Interviewer: What chemical problem does this site on the archaeal CinA C-terminal domain-containing protein pose?

Designer: It places an exposed strand edge beside a helix, with greasy side chains among charged ones. A binder has to satisfy backbone hydrogen bonds and cover nonpolar surface while accommodating those charges. Every structure and outcome here is computed, and none has experimental support.

Interviewer: The target sequence is: MASEAEEAGLALKRAGLTLALAESCTGGGLGADITSVPGSSEFFLGGAVVYSDRAKESVLGVRRSTLEKYGAVSAETASEMAEGARRLFGSDVAVAVTGIAGPGGATEGKPVGLVYTAVSVRGRIDIMKHDLSGDRESIRKRSADGALLHMRTALNN

The starting 63-residue minibinder, our first parent sequence, is: MASEIERVELLWKDDDGDFRRASLEAEVDGDDIRVIRQDSNSPEMRKYYRRLLLFLLRRFFRR

Structure prediction before any mutation:
Amino acid sequence: MASEAEEAGLALKRAGLTLALAESCTGGGLGADITSVPGSSEFFLGGAVVYSDRAKESVLGVRRSTLEKYGAVSAETASEMAEGARRLFGSDVAVAVTGIAGPGGATEGKPVGLVYTAVSVRGRIDIMKHDLSGDRESIRKRSADGALLHMRTALNN
Amino acid sequence: MASEIERVELLWKDDDGDFRRASLEAEVDGDDIRVIRQDSNSPEMRKYYRRLLLFLLRRFFRR
Repeated sequence: MASEAEEAGLALKRAGLTLALAESCTGGGLGADITSVPGSSEFFLGGAVVYSDRAKESVLGVRRSTLEKYGAVSAETASEMAEGARRLFGSDVAVAVTGIAGPGGATEGKPVGLVYTAVSVRGRIDIMKHDLSGDRESIRKRSADGALLHMRTALNN
Repeated sequence: MASEIERVELLWKDDDGDFRRASLEAEVDGDDIRVIRQDSNSPEMRKYYRRLLLFLLRRFFRR
């Protein structure tokens, strides 16, 4: 019944934690999901949509060497996106999402549907790798839901 | 479809700064989920197994 955004918001409120976002392939949809929850201003501080490599670097401080070595869709980039958002907004928690929604954009070893989500809880970071199927719209939506579920599991330990 | 294979992987840095990972692969068949593979490069896989399983369960059997 409750959406992933509603469940995530309840978890944050109960823990007294604030949230910031770093989005790429979701294009702002994750932030839209969060703000659709009445009262989200109580915990949600803001987010950045960093769709290009340059934006990841200039806005969130993702290292150029990380982008060159591992690419934009990687555990390493997702981790730096999350920490960058946490620092930029001064939040307790940050959630980052980067991936390949398709139909194009696959590279060697990185198919359409490859998505990384990263969660930083006061600097403690973990990353989930997701192998998603479906069309572009489905992958984007499942990425946002997966990011919020990832955060909930990180908060519960 | 009759069944689907779903996979999730968690990655983190240990106290020494080394990347560790834990993954589960599960077959989803209608109302059932069955873990068919687990893998990790961490001696603490048991700690993370439960979290990965809860993730898969919540994704497919959310209430």

Its first strand pairs with the target's edge, and its helix lies alongside. There, binder Leu11 rests against target Ile127 and shares a backbone hydrogen bond with it. Is the Leu11 to Glu candidate predicted to bind more strongly?

Designer: No, it appears to bind more weakly, with no reliable bound arrangement. A charged carboxylate is probably a poor partner for isoleucine.

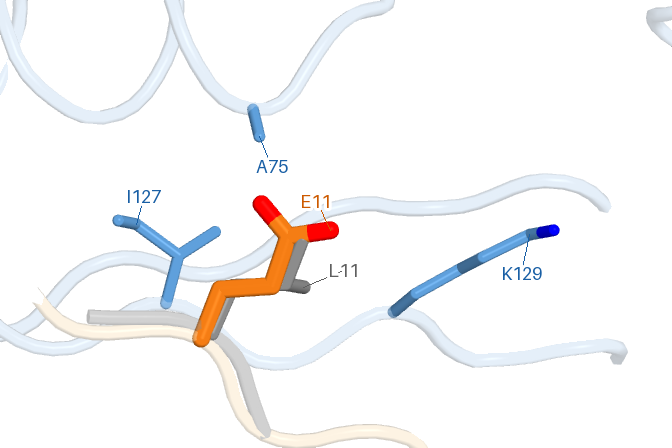
Binder Leu11 to Glu near target Ala75, Ile127 and Lys129, with the old side chain gray, the new one orange and target residues blue. Here and below, any dashes link polar atoms that lie close in one sampled model; the text counts only contacts that most of the models share.

Interviewer: Binder Leu52, in the helix, only grazes target Met128. With Leu52 to Thr, does the binder become less sticky?

Designer: Yes, far less sticky in the prediction, and its placement becomes uncertain. That faint contact hardly explains it; perhaps threonine destabilizes the binder's helix or core.

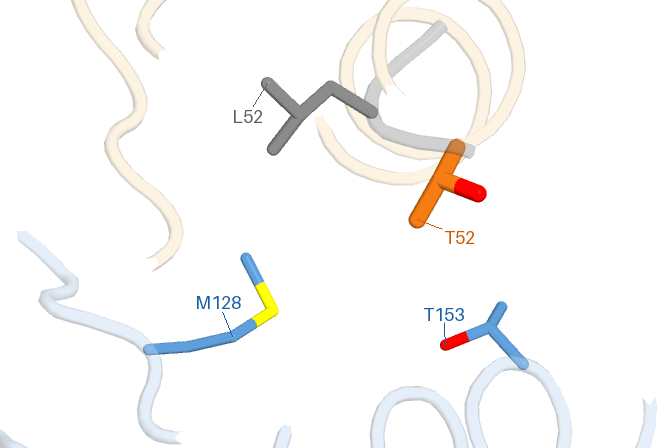
Binder Leu52 to Thr near target Met128 and Thr153.

Interviewer: Binder Phe55, also helical, covers target Met128, His130, Leu149, His150 and Thr153. Does Phe55 to Tyr, together with Leu11 to Val, strengthen binding?

Designer: No, predicted binding gets weaker, and no dependable complex emerges. Valine might reach Ile127 poorly, but the two substitutions cannot be separated here.

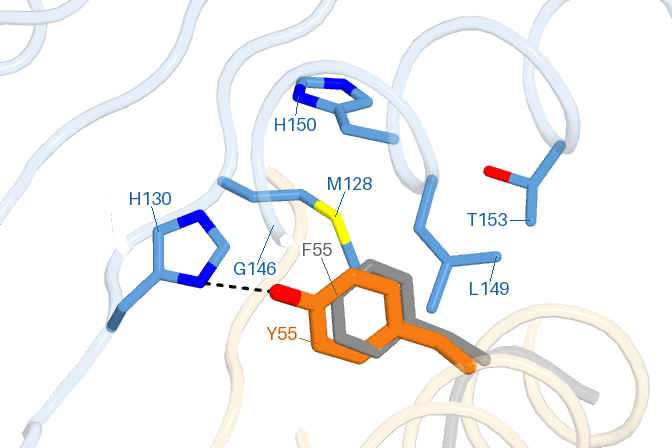
Binder Phe55 to Tyr near target Met128, His130, Leu149 and His150.

Interviewer: Binder Arg7, on the first strand, forms a salt bridge with target Asp131, while helix residue Arg59 brushes target His130, Leu132 and Leu149. Would ordering Arg7 to Tyr with Arg59 to Met give me a better binder?

Designer: No, a worse one is expected, without a clear docking position. Losing the salt bridge may contribute.

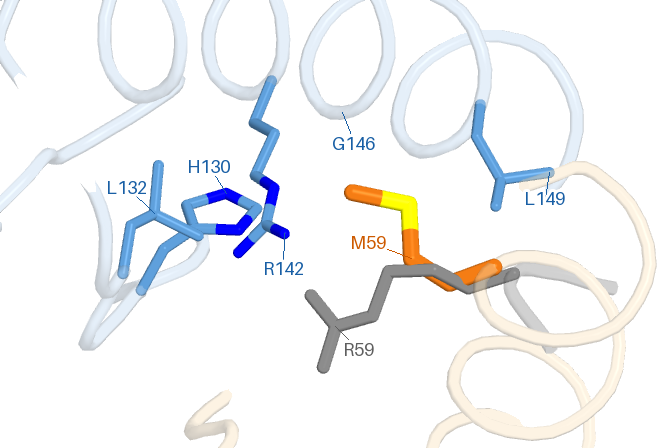
Binder Arg59 to Met near target His130, Leu132 and Leu149.

Interviewer: Arg51, in the binder's helix, makes a salt bridge to target Asp126, hydrogen-bonds to Thr153 and leans on Thr153 and Ala154. Is Arg51 to Trp predicted to bind more strongly?

Designer: No, it appears comparable, so the parent sequence stays. Tryptophan spreads over target Met128, His150, Thr153, Ala154 and Asn157. That broad packing may offset the lost polar bonds, including those of binder Arg62.

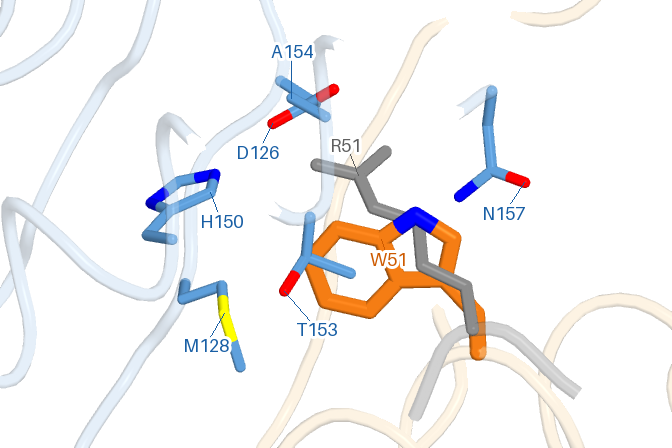
Binder Arg51 to Trp near target Asp126, Met128, His150, Thr153 and Ala154.

Interviewer: Binder Asp32, on the third strand, has no lasting target contact. With Asp32 to Gly, does the binder become less sticky?

Designer: No, it is predicted to become stickier, and this becomes the parent sequence. Glycine makes no lasting contact either, and some contacts elsewhere disappear, so the interface offers no explanation. Glycine might ease a nearby backbone turn.

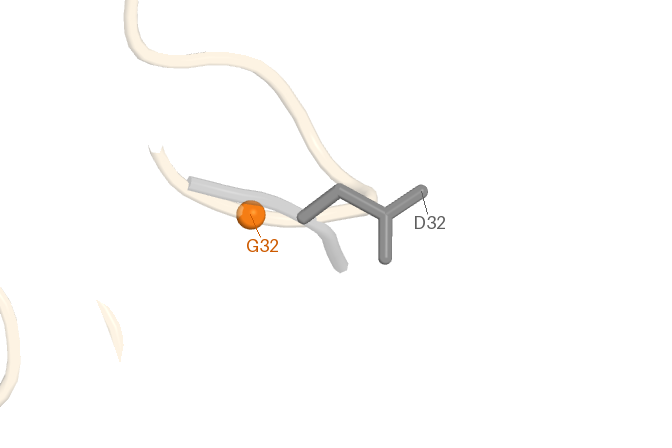
Binder Asp32 to Gly, with no target residue close enough to draw.

Interviewer: Binder Glu9 pairs its backbone with target Lys129. Binder Arg59 now hydrogen-bonds to the backbone of target Arg142, close to its positive charge. Does Glu9 to Lys with Arg59 to Tyr strengthen binding?

Designer: No, computed binding gets much weaker, with no trustworthy placement. Lysine beside Lys129 could be repelled, though the tyrosine may matter too.

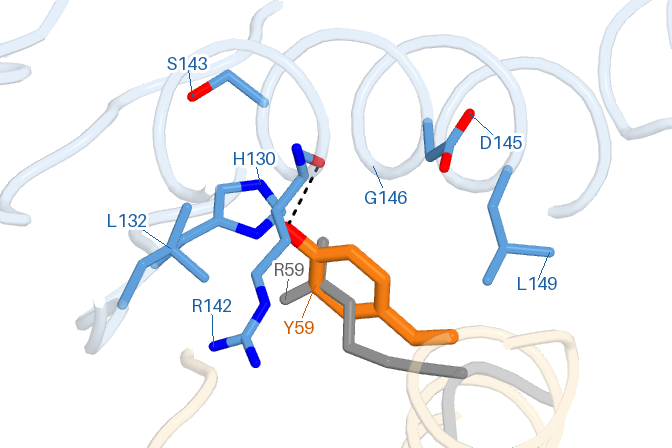
Binder Arg59 to Tyr near target His130, Arg142 and Leu149.

Interviewer: Binder Arg7 now only skims target Lys129, His130 and Asp131, and helix residue Phe60 has no consistent target contact. Would Arg7 to Lys with Phe60 to Met give me a better binder?

Designer: No, a worse one is predicted. Lysine just grazes Asp131 and methionine stays out of contact, which explains little. Phe60 may support the binder's own fold.

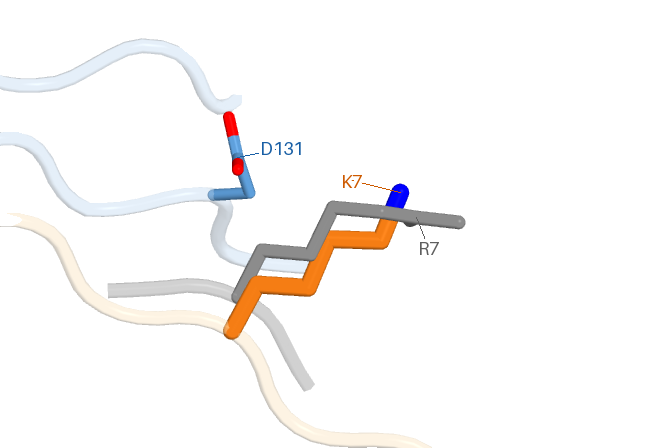
Binder Arg7 to Lys near target Asp131.

Interviewer: Binder Val8 lightly touches target Lys129. Helix residue Arg58 lies against target Leu149, near positively charged Arg152. Is Val8 to Leu with Arg58 to Glu predicted to bind more strongly?

Designer: Yes, it appears to, and both substitutions enter the parent sequence. Leucine reaches target Met128, while glutamate keeps the Leu149 contact and forms a salt bridge with Arg152. Added packing and replacing repulsion with attraction are both plausible causes.

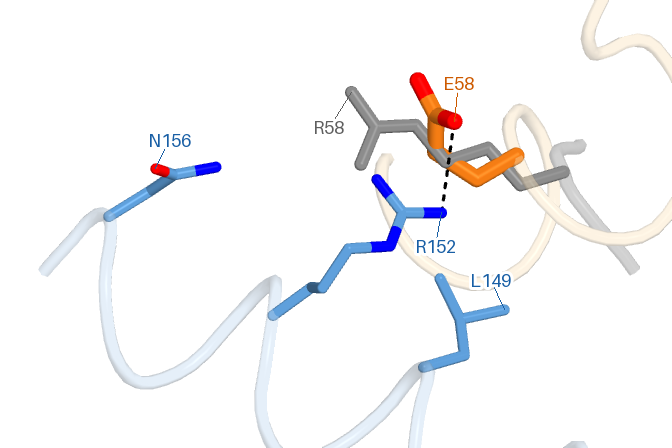
Binder Arg58 to Glu near target Leu149 and Arg152.

Interviewer: In the binder's tail, Arg62 hydrogen-bonds to the backbone of target Ala2 and forms a salt bridge with Glu4, though it sits near Arg152. Binder Arg63 rests on target Met1. With Arg62 to Leu and Arg63 to Tyr, does the binder become less sticky?

Designer: Yes, less sticky as modelled. Leucine holds no stable contact, and tyrosine only brushes Met1 and Ala2. The lost polar bonds probably outweigh any relief from repulsion.

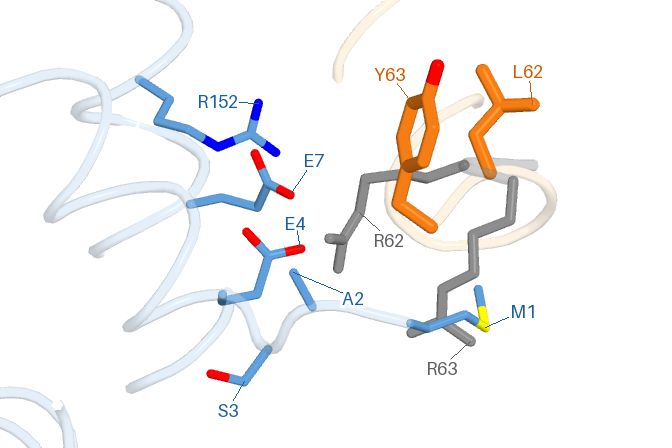
Binder Arg62 to Leu and Arg63 to Tyr near target Met1, Ala2, Glu4 and Arg152.

Interviewer: Binder Leu8 sits against target Met128. Binder Arg51 keeps its salt bridge to target Asp126 and touches Ala154 and Asn157. Does Leu8 to Phe with Arg51 to Asn strengthen binding?

Designer: No, predicted binding gets far weaker, and the docking is unresolved. Phenylalanine could crowd the strand, or asparagine could be too short.

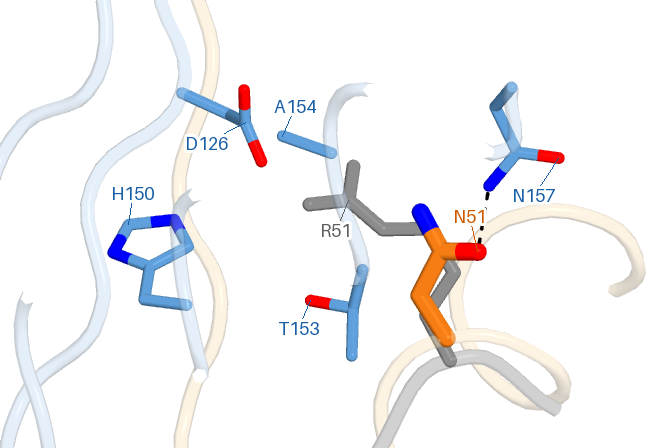
Binder Arg51 to Asn near target Asp126, Ala154 and Asn157.

Interviewer: Binder Leu11 now touches target Ala75 as well as Ile127. Would Leu11 to Tyr with Arg51 to Lys give me a better binder?

Designer: No, a worse one is expected. Tyrosine keeps leucine's contacts, and lysine retains the Asp126 salt bridge and Asn157 contact but leaves Ala154. Such small differences do not settle the cause.

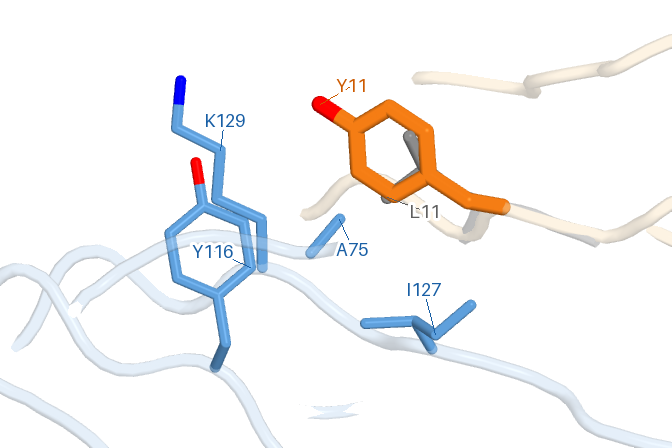
Binder Leu11 to Tyr near target Ala75 and Ile127.

Interviewer: Is Arg51 to Asn alone, at that position beside target Asp126, Ala154 and Asn157, predicted to bind more strongly?

Designer: No, it appears to bind far more weakly. Asparagine makes only a hydrogen bond to Asn157. Since tryptophan was tolerated, this position seems to need a large side chain supplying either charge pairing or broad packing.

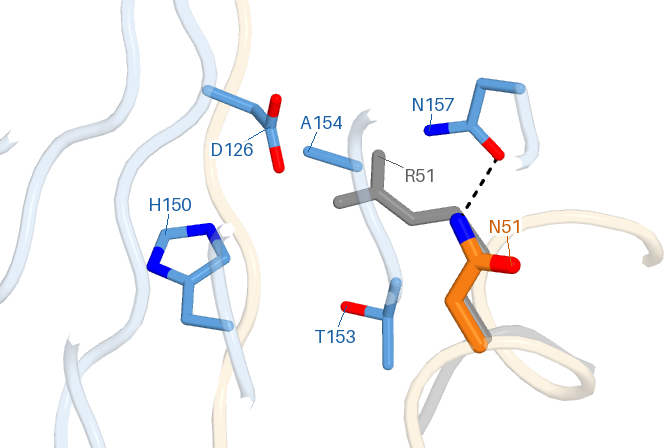
Binder Arg51 to Asn near target Asp126, Thr153, Ala154 and Asn157.

Interviewer: Binder Phe19, on the second strand, now meets target Ile127. Binder Phe55 covers target Met128, His130, Gly146, Leu149 and His150. With Phe19 to Trp and Phe55 to Tyr, does the binder become less sticky?

Designer: No, it is predicted to become stickier, and both join the parent sequence. Each ring keeps its partners, and binder Arg51 regains a hydrogen bond to target Thr153. Larger rings may cover the surface better, but neither earns the credit alone, and Tyr55 also appeared in an earlier, less favorable pair.

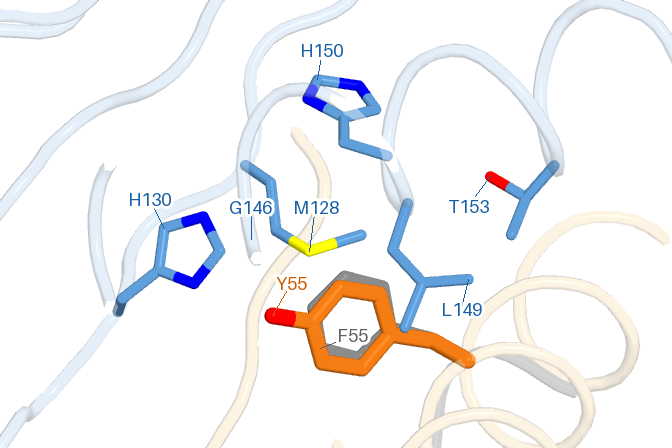
Binder Phe55 to Tyr near target Met128, His130, Gly146, Leu149 and His150.

Interviewer: Binder Tyr55 occupies that patch, and Leu11 still lies on target Ile127. Does Leu11 to Tyr with Tyr55 to Met strengthen binding?

Designer: No, modelled binding gets much weaker. Tyr11 preserves the Ile127 contacts, while methionine gains target Thr153 but loses His130 and Gly146. A flat ring probably fills this patch better, although Tyr11 may share the blame.

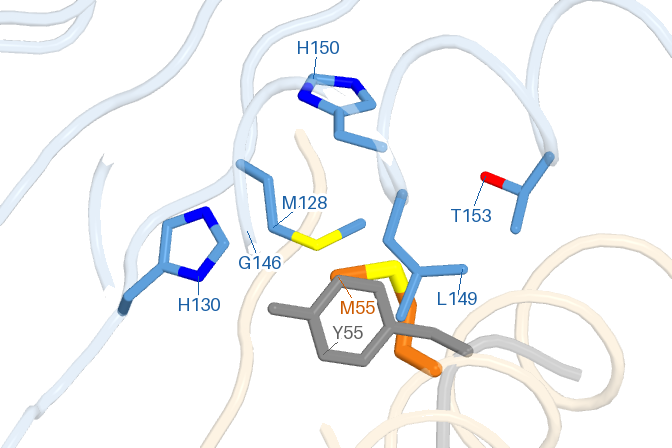
Binder Tyr55 to Met near target Met128, His130, Gly146 and Thr153.

Interviewer: Binder Arg59 sits near the like charge of target Arg142. Would Arg59 to Lys give me a better binder?

Designer: No, an equivalent one is predicted, so arginine stays. Lysine merely grazes target Leu149, suggesting that this position accepts either positive side chain.

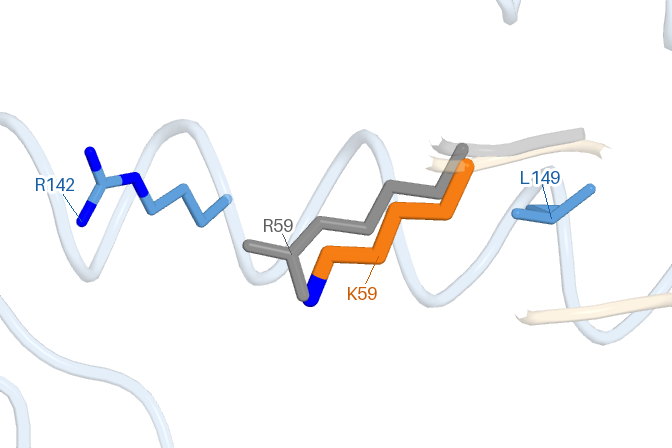
Binder Arg59 to Lys near target Arg142 and Leu149.

Interviewer: Binder Glu9 and Leu11 pair with target Lys129 and Ile127. Is Glu9 to Ala with Leu11 to Val predicted to bind more strongly?

Designer: No, it appears to bind more weakly. Both backbone bonds survive, but valine touches target Ala75 instead of packing against Ile127. Binder Leu8, Leu10 and Trp12 also lose packing, although Arg7 gains contacts with target Asp131. Smaller side chains may let the strand shift.

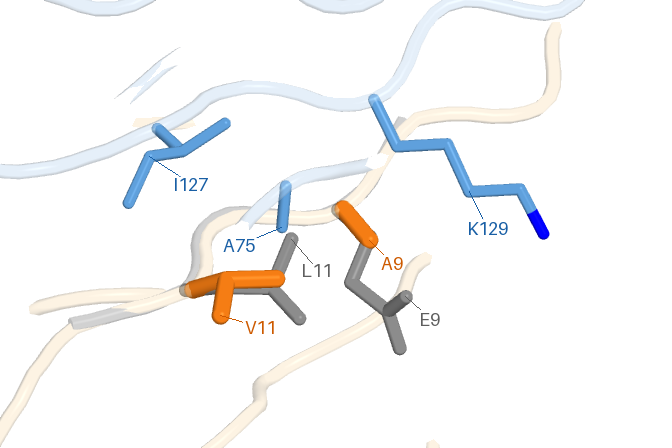
Binder Leu11 to Val and Glu9 to Ala near target Ala75, Ile127 and Lys129.

Interviewer: Which design comes out best?

Designer: The one carrying Val8 to Leu, Phe19 to Trp, Asp32 to Gly, Phe55 to Tyr and Arg58 to Glu. Its modelled interface is confident, and it is predicted to bind far better than the start.

Its sequence is: MASEIERLELLWKDDDGDWRRASLEAEVDGDGIRVIRQDSNSPEMRKYYRRLLLYLLERFFRR

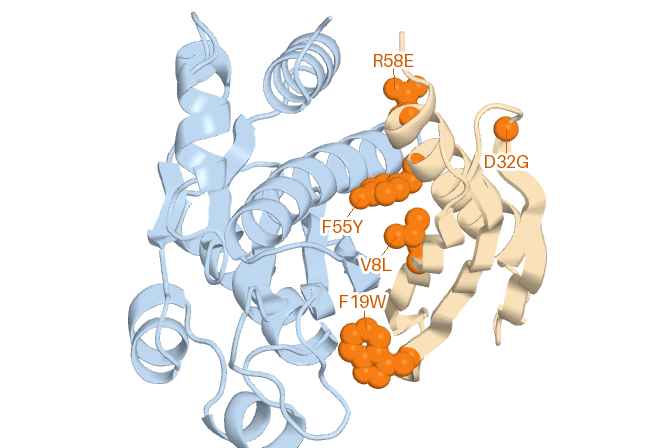
The final complex, with the target pale blue, the binder pale orange and side chains that differ from the start as orange spheres.

Interviewer: So what does this target want from a binder?

Designer: The predictions favor a strand whose positions 9 and 11 pair with target Lys129 and Ile127. Binder Leu11 and Trp19 cover Ile127, Leu8 and Leu10 cover target Met128, and Trp12 rests against target Asp126. On the binder's helix, they favor an aromatic ring at 55, a large residue at 51, such as arginine facing Asp126, and glutamate at 58 opposite target Arg152. Binder Arg62 adds salt bridges to target Glu4 and Glu7. Away from the main contacts, they favor Gly32 and Leu52.

They discourage asparagine at 51, threonine at 52 and glutamate at 11. With less certainty, because these substitutions came in pairs, they also discourage valine or tyrosine at 11, lysine at 9, methionine at 55 and stripping the tail of its arginines.